Designing a nanobody against a Burkholderiales acetyltransferase

The target is an acetyltransferase from Burkholderiales, or possibly one domain of it. Its site for this binder, a nanobody, comprises a helix and nearby loop and strand residues.

Target sequence: MHITISTPTDEQVRTGALGRRLRLYNHSFVGEYPEQQYIRLDARDGNGRLLGGLRGFVFLYWLNVEVLFVEEDARGAGLGSRLLAEAERQAVALGAKNAKLDTFEWQAREFYARHGYEVYARIDDYAPGYWLAYMKKTLAR

Starting nanobody: QVQLVESGGGLVQPGRSLRLSCAASGYTISNDAMAWYRQAPGKQRELVASIISSGTTNYADSVKGRFTISRDNGKNTVYLQMNSLKPEDTAVYYCNVVTPNYWGQGTQVTVSS

Predicted complex (target, then binder):
């Protein structure tokens, strides 16, 4: 059998064909589950300036927090905590039982720890001299 | 302006049933996750049931097997069928569009002999 390995076009990738086939395969093990459900939050001041936000998604009973950011001049008023709490609330309503994220050594491991996240894995020297931590939390039952 | 109006609450005896309705206006709910929350006096608001746009449902452990969430997109309405009611189900029940996070005013359910 002749097989060619090649780089697809952007249009070919956008069809999502591989993801659909893999999802069908996974359904044979765990049953059908919904597509990835996005959670997107912005926090803005009265003039529309973006002060912070969260980007994440729910997949297969897990909230994945991809980005949580708050501008330095907006810190100290609990905005990061409020964004995280709202994302977790939405995630539970979308079927999540757990949350996970990763965070670099210089970022906010202690912030997530205060919100009930615990480290379950760590990669040393992910950036030279700095680790990356993987953290998780049980949400609702 | 978006409005969610809950109805169907009331006073019932333990073991009886109630059906809550949440009619949405000013917003079409068909593509959104919908949820029912409840809040008893002195307690935090808690998720009771949810239904996402694909129809997948989720329930709090305390209500599994007794409560059923459903939706009728043609009537722009979500329902909560509440069977085998217990005194601990006494609360104000709120309808929620999960994202963009709209809330109703709530309907009182009281389960008491």
């Amino acid at each position: 059998m002749h097989i060619t390995i090649s780089t697809p076009t952007d249009e070919q990738v956008r069809t999502g064909a591989l993801g659909r086939r893999l999802r069908l395969y996974n359904h044979s093990f765990v049953g059908e589950y919904p597509e990835q459900q996005y959670i997107r939050l912005d926090a803005r001041d009265g003039n529309g300036r973006l002060l912070g936000g969260l980007r994440g998604f729910v997949f297969l009973y897990w909230l994945n927090v991809e980005v949580l950011f708050v501008e330095e001049d907006a810190r100290g008023a609990g905005l990061g905590s409020r964004l995280l709490a709202e994302a977790e609330r939405q995630a539970v309503a979308l079927g999540a039982k757990n949350a996970k994220l990763d965070t670099f050594e210089w970022q906010a491991r202690e912030f997530y720890a205060r919100h009930g996240y615990e480290v379950y894995a760590r990669i040393d020297d992910y950036a030279p001299g700095y680790w990356l931590a993987y953290m998780k939390k049980t949400l609702a039952r | 302006q978006v409005q969610l109006v809950e109805s169907g609450g009331g006073l019932v005896q333990p073991g009886r049933s109630l059906r809550l309705s949440c009619a949405a206006s000013g917003y079409t709910i068909s593509n959104d996750a919908m949820a029912w929350y409840r809040q008893a006096p002195g307690k935090q608001r808690e998720l009771v049931a949810s239904i996402i746009s694909s129809g997948t449902t989720n329930y709090a452990d305390s209500v599994k097997g007794r409560f059923t969430i459903s939706r009728d997109n043609g009537k722009n309405t979500v329902y909560l069928q509440m069977n085998s009611l217990k005194p601990e189900d006494t609360a104000v029940y709120y309808c929620n569009v999960v994202t963009p996070n709209y809330w109703g005013q709530g309907t009182q359910v009281t389960v008491s002999s």

All structures and binding outcomes here are computed predictions, not laboratory measurements. Numbering runs sequentially along each chain, without an antibody scheme. Each round makes two replacements in the parent, the best binder so far, so outcomes belong to the pair.

Problem: In round 1, what is the verdict on serine 50 to threonine with asparagine 96 to lysine?

Solution: Detrimental, by prediction, so the parent stays. In the parent, Ser50 in CDR2 rests against target Ala93 and hydrogen bonds to its backbone, while Asn96 in CDR3 hydrogen bonds to target Arg89. The variant cannot be placed reliably. Threonine's extra methyl may crowd the helix, or lysine may repel the arginine.

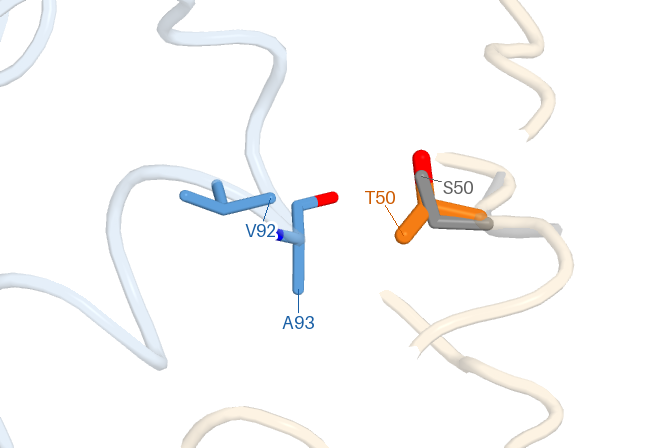
Serine 50 to threonine is overlaid on the parent's pose near target Val92 and Ala93, with the old side chain gray, the new orange and the target's residues blue. Dashes in these pictures mark polar contacts in a single prediction; the text follows the consensus of the predictions, so the two can differ.

Problem: Could isoleucine 52 to leucine with threonine 56 to isoleucine give the binder a tighter hold?

Solution: Yes, a tighter hold is predicted, and both CDR2 replacements carry forward. Leu52 keeps isoleucine's contacts with target Pro34 and Leu94. Where Thr56 only grazes target Pro34, Ile56 lies against both it and target Tyr33, plausibly burying more nonpolar surface on this loop.

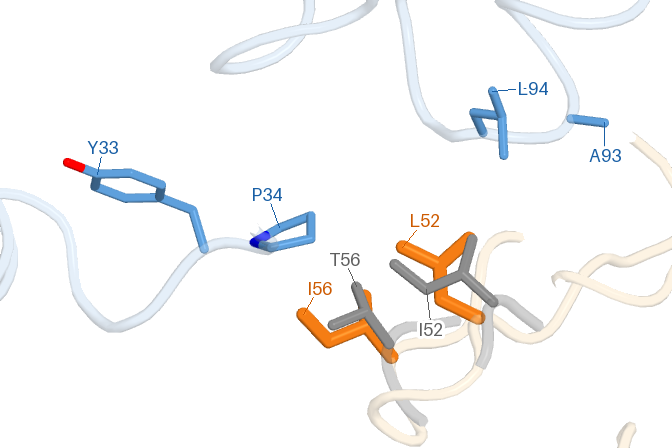
Isoleucine 52 to leucine and threonine 56 to isoleucine appear with target Tyr33, Pro34 and Leu94.

Problem: Alanine 33 to leucine with serine 50 to arginine: good idea or bad idea?

Solution: Bad idea; predicted binding drops sharply, and the parent stays. Its Ala33, in CDR1, brushes target Leu94, and its Ser50 bonds to target Ala93. No dependable pose emerges for the variant, suggesting too little room for the larger side chains beside the helix.

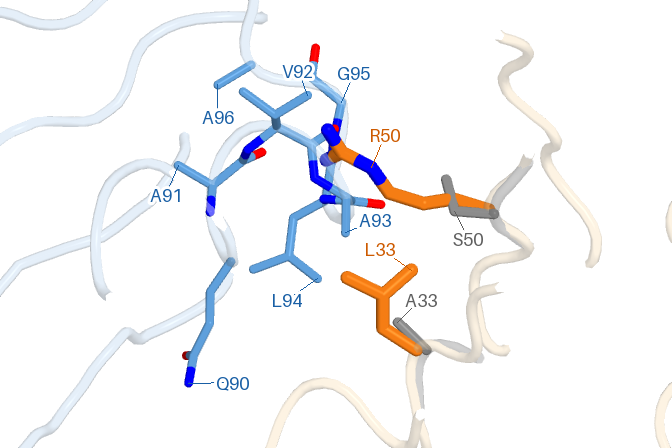
Alanine 33 to leucine and serine 50 to arginine are overlaid on the parent's pose beside target Gln90 through Ala96.

Problem: Would the variant with leucine 52 to serine and asparagine 96 to leucine bind more weakly than the parent, or more strongly?

Solution: Far more weakly, by prediction, so neither is kept. The parent's Leu52 covers target Pro34 and Leu94, while its Asn96 now only skims target Arg89. The variant's placement is uncertain, but serine probably gives up nonpolar contact, and leucine's side chain cannot hydrogen bond to arginine.

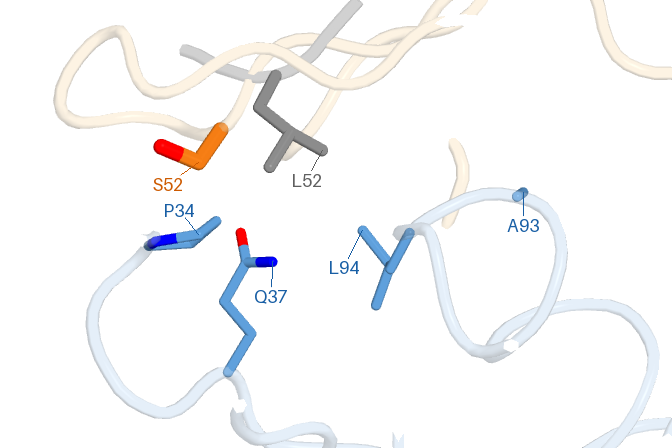
Leucine 52 to serine appears with target Pro34, Gln37 and Leu94.

Problem: Would asparagine 58 to phenylalanine with threonine 99 to asparagine be a gain or a loss?

Solution: A predicted gain, and this variant becomes the parent. In CDR2, Asn58 hardly reaches the end of the target helix, whereas Phe58 settles against target Pro34, Tyr61, Leu94 and Gly95. Binder position 99 makes only glancing contacts before and after, and binder Ile56 loses target Tyr33. An aromatic ring covering a largely nonpolar patch is the likeliest explanation, though the round does not isolate it.

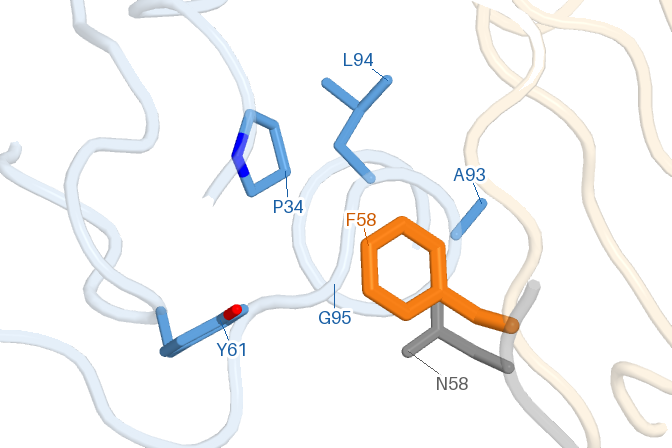
Asparagine 58 to phenylalanine appears with target Pro34, Tyr61, Leu94 and Gly95.

Problem: In round 6, what is the verdict on leucine 52 to tyrosine with asparagine 99 to serine?

Solution: Detrimental in the model, so the parent stays. Tyr52 retains leucine's partners, reaches target Gln37 and hydrogen bonds to the backbone of target Leu94, while Ser99 remains peripheral. Binder Ile56 gains target Glu32 and Tyr33, but binder Tyr37 and Ser50 lose their packing against target Arg89 and Ala93, respectively. The ring may shift the binder toward the loop at the helix's expense.

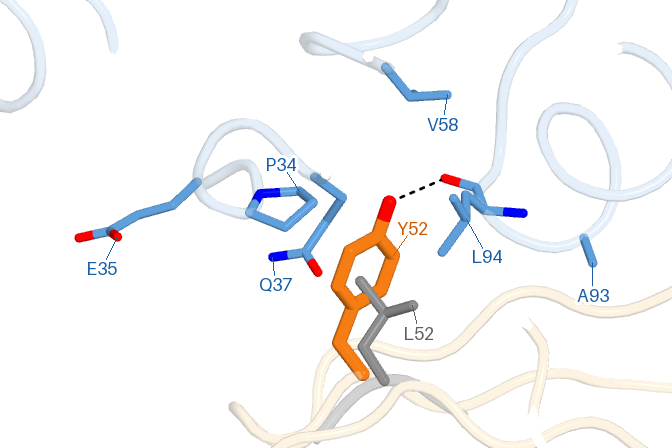
Leucine 52 to tyrosine appears with target Pro34, Gln37 and Leu94.

Problem: Could serine 50 to methionine with asparagine 101 to glutamine tighten the hold?

Solution: No, a much looser hold is predicted, and both are discarded. The parent hydrogen bonds through Ser50 to target Ala93 and through Asn101, in CDR3, to target Glu86. The variant finds no convincing pose. Methionine lacks serine's hydroxyl and may not fit, while glutamine's extra length could misplace its amide.

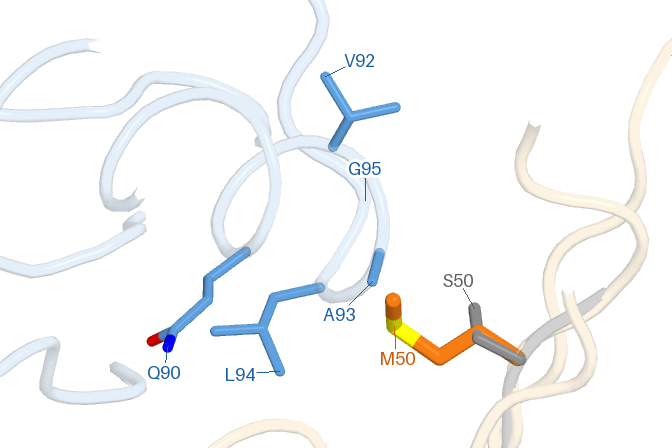
Serine 50 to methionine is overlaid on the parent's pose near target Val92, Ala93 and Leu94.

Problem: Serine 50 to methionine with asparagine 99 to lysine: good idea or bad idea?

Solution: Bad idea; computed binding falls steeply, and the parent stands. The replacements remove the hydroxyl that bonds to target Ala93 and put a positive charge where binder Asn99 grazes target Arg40. New contacts cannot be trusted. Methionine is the common suspect in this round and the previous one, although charge repulsion could contribute.

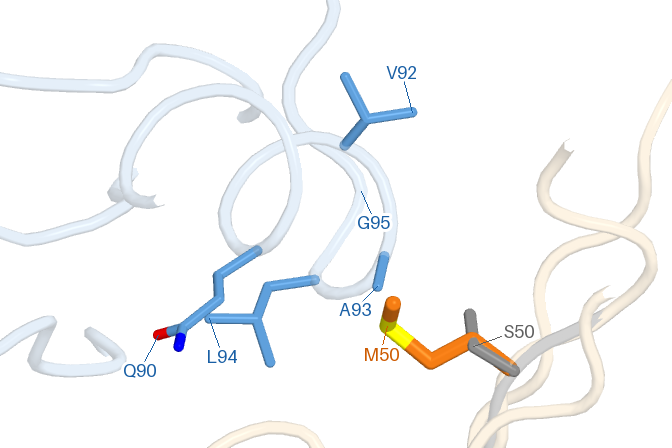
Serine 50 to methionine is superimposed on the parent's pose beside target Gln90, Ala93 and Gly95.

Problem: Would the variant with phenylalanine 58 to tyrosine and asparagine 101 to lysine bind more weakly or more strongly?

Solution: Probably neither; the predictions are roughly equal, and the parent stays. Tyr58 keeps target Leu94 and Gly95 but loses target Pro34 and Tyr61, and binder Val98 loses target Leu94. Lys101 lies against target Glu86 without asparagine's hydrogen bond. Attraction between their opposite charges may offset the losses.

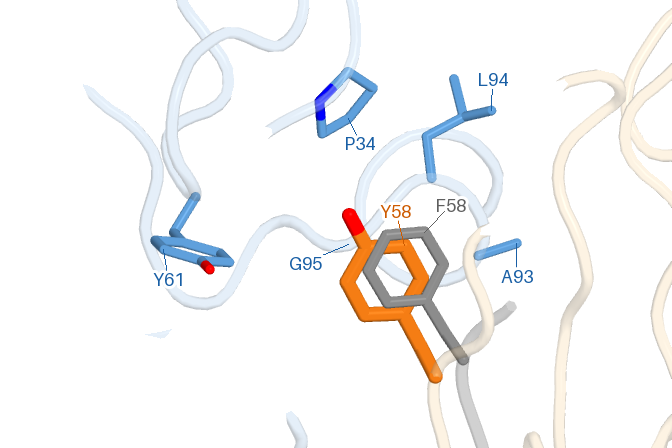
Phenylalanine 58 to tyrosine appears with target Pro34, Tyr61, Leu94 and Gly95.

Problem: Would serine 54 to lysine with asparagine 101 to valine be a gain or a loss?

Solution: A modelled gain, and both carry forward. Ser54, in CDR2, has no stable partner, whereas Lys54 forms a salt bridge with target Glu35. Val101 gives up the hydrogen bond to target Glu86 and only brushes the helix. The new charge pair plausibly outweighs that loss.

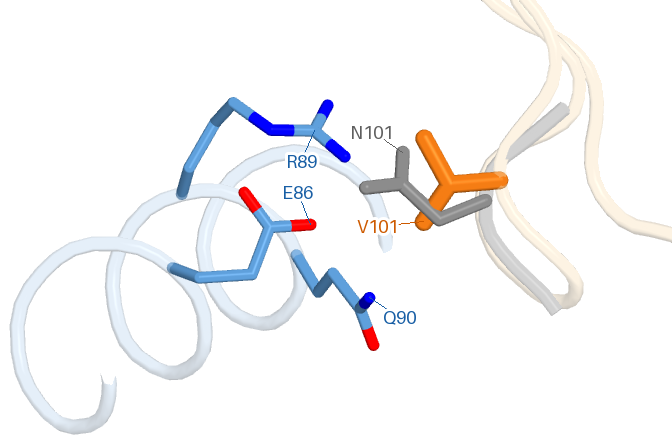
Asparagine 101 to valine appears with target Glu86, Arg89 and Gln90.

Problem: In round 11, what is the verdict on alanine 33 to arginine with serine 50 to glycine?

Solution: Strongly detrimental, by prediction, so the parent stays. Its Ala33 and Ser50 sit by target Leu94 and Ala93, but the variant has no reliable placement. Arginine may be too bulky, and glycine removes the hydrogen-bonding hydroxyl, so smallness alone may not suffice at binder position 50.

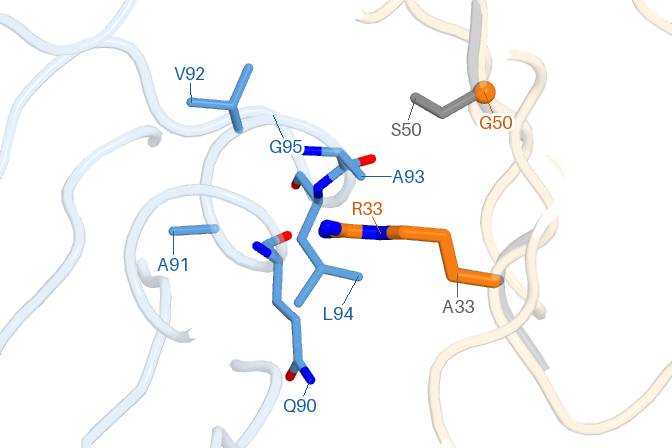
Alanine 33 to arginine and serine 50 to glycine are overlaid on the parent's pose beside target Gln90 through Gly95.

Problem: Could phenylalanine 58 to tyrosine with valine 101 to aspartate give a tighter hold?

Solution: No, a looser hold is expected, and neither is kept. Tyr58 again loses target Pro34 and Tyr61. Unlike valine, Asp101 forms a salt bridge with target Arg89, but it also sits near the like charge of target Glu86. Binder Asn96 loses its hydrogen bond to that arginine, while binder Asn99 gains one to the backbone of target Arg40. Repulsion and lost contacts may outweigh the additions.

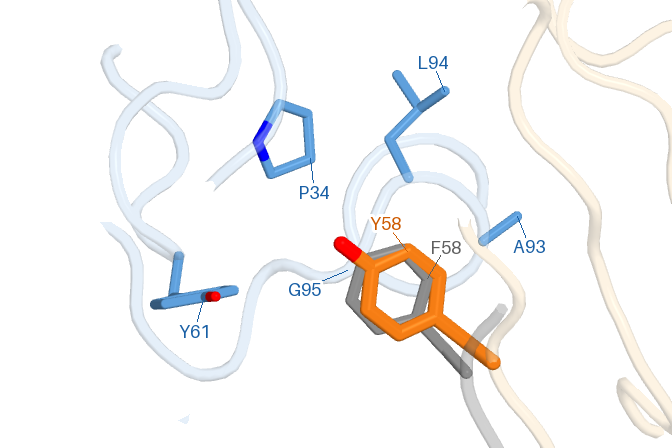
Phenylalanine 58 to tyrosine is drawn beside target Pro34, Tyr61 and Leu94.

Problem: Leucine 52 to phenylalanine with asparagine 99 to methionine: good idea or bad idea?

Solution: Bad idea; predicted binding plunges, and the parent remains. Its Leu52 fits against target Pro34 and Leu94, and its Asn99 now leans on target Gln90. Either larger side chain might disturb that fit, but without a trustworthy pose the cause is unresolved.

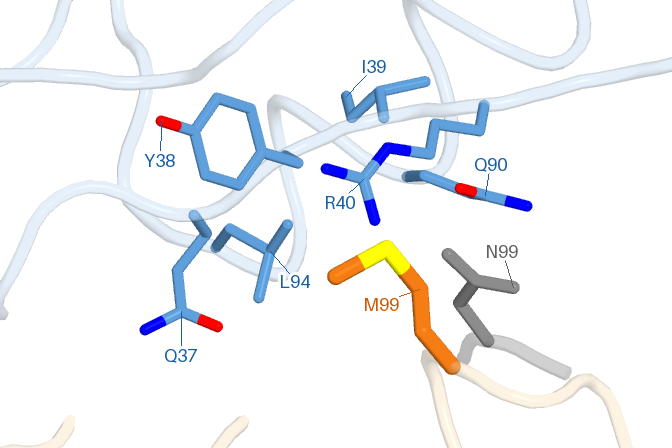
Asparagine 99 to methionine appears with target Tyr38, Arg40 and Gln90.

Problem: Would the variant with lysine 54 to arginine and valine 101 to tryptophan bind more weakly or more strongly?

Solution: Much more weakly in the model, so the parent stays. Arg54 keeps the positive charge yet loses the salt bridge to target Glu35. Trp101 presses against target Glu86, which valine only skims. The lost bridge and a bulky ring beside a charged group may both cost, though the contacts do not fully explain so large a drop.

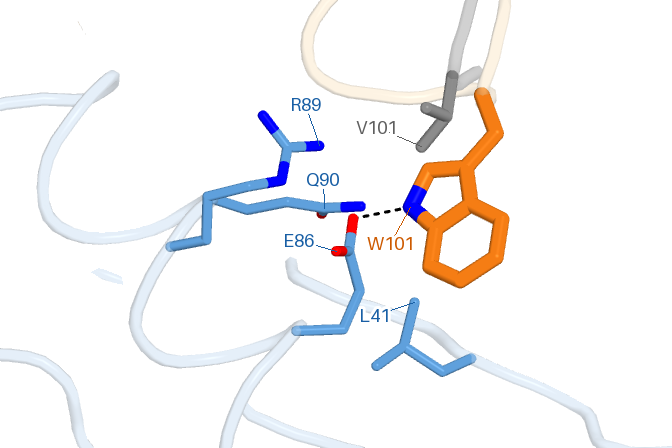
Valine 101 to tryptophan appears with target Glu86, Arg89 and Gln90.

Problem: Would isoleucine 56 to glutamate with phenylalanine 58 to leucine be a gain or a loss?

Solution: A predicted loss, and both are discarded. Glu56 scarcely reaches target Pro34, which isoleucine covers. Of phenylalanine's partners, Leu58 keeps only target Leu94, and binder Ser50 no longer packs against target Ala93. The nonpolar patch is probably less well buried.

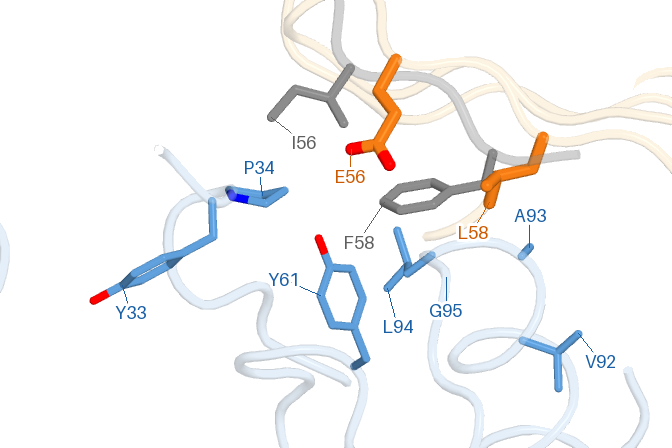
Isoleucine 56 to glutamate and phenylalanine 58 to leucine appear with target Pro34, Tyr61 and Leu94.

The best design comes from round 10 and carries Leu52, Lys54, Ile56, Phe58, Asn99 and Val101. Its predicted binding is far better than the starting nanobody's, with moderate confidence in the modelled interface.

Final nanobody: QVQLVESGGGLVQPGRSLRLSCAASGYTISNDAMAWYRQAPGKQRELVASILSKGITFYADSVKGRFTISRDNGKNTVYLQMNSLKPEDTAVYYCNVVNPVYWGQGTQVTVSS

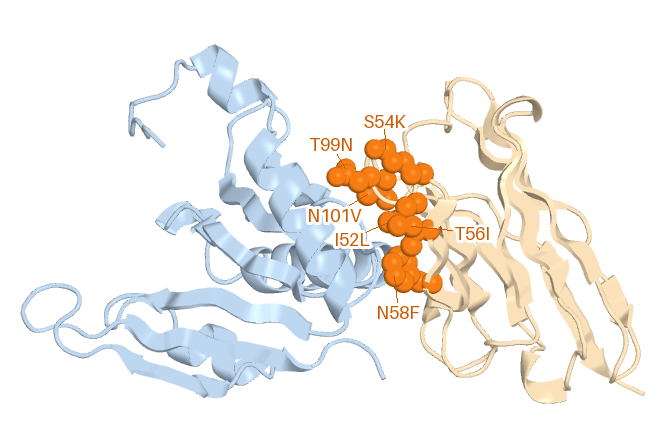
The final complex shows the target in pale blue and the binder in pale orange, with side chains that differ from the start as orange spheres.

Along the target helix, the predictions favor preserving the original contacts. Binder Tyr37 and Asn96 hydrogen bond to target Arg89, with binder Trp103 lying against it. Binder Leu47 and Val98 supply nonpolar contact around target Ala93, whose backbone accepts a hydrogen bond from the small binder Ser50. Every pair that replaces this serine fares worse.

Around target Pro34, Tyr61 and Leu94, the predictions favor a hydrophobic CDR2 face, with aliphatic side chains at binder positions 52 and 56 and phenylalanine at 58. Complementary charges complete the interface, binder Lys54 pairing with target Glu35 and binder Glu46 with target Arg141. Binder positions 99 and 101 appear to need only modest side chains, such as asparagine and valine.

Since replacements come in pairs, these preferences remain inferences. The predictions favor avoiding bulk at binder positions 33 and 50, aromatic rings or serine at 52, long side chains at 99, tryptophan at 101, and negative charge facing target Pro34 or Glu86.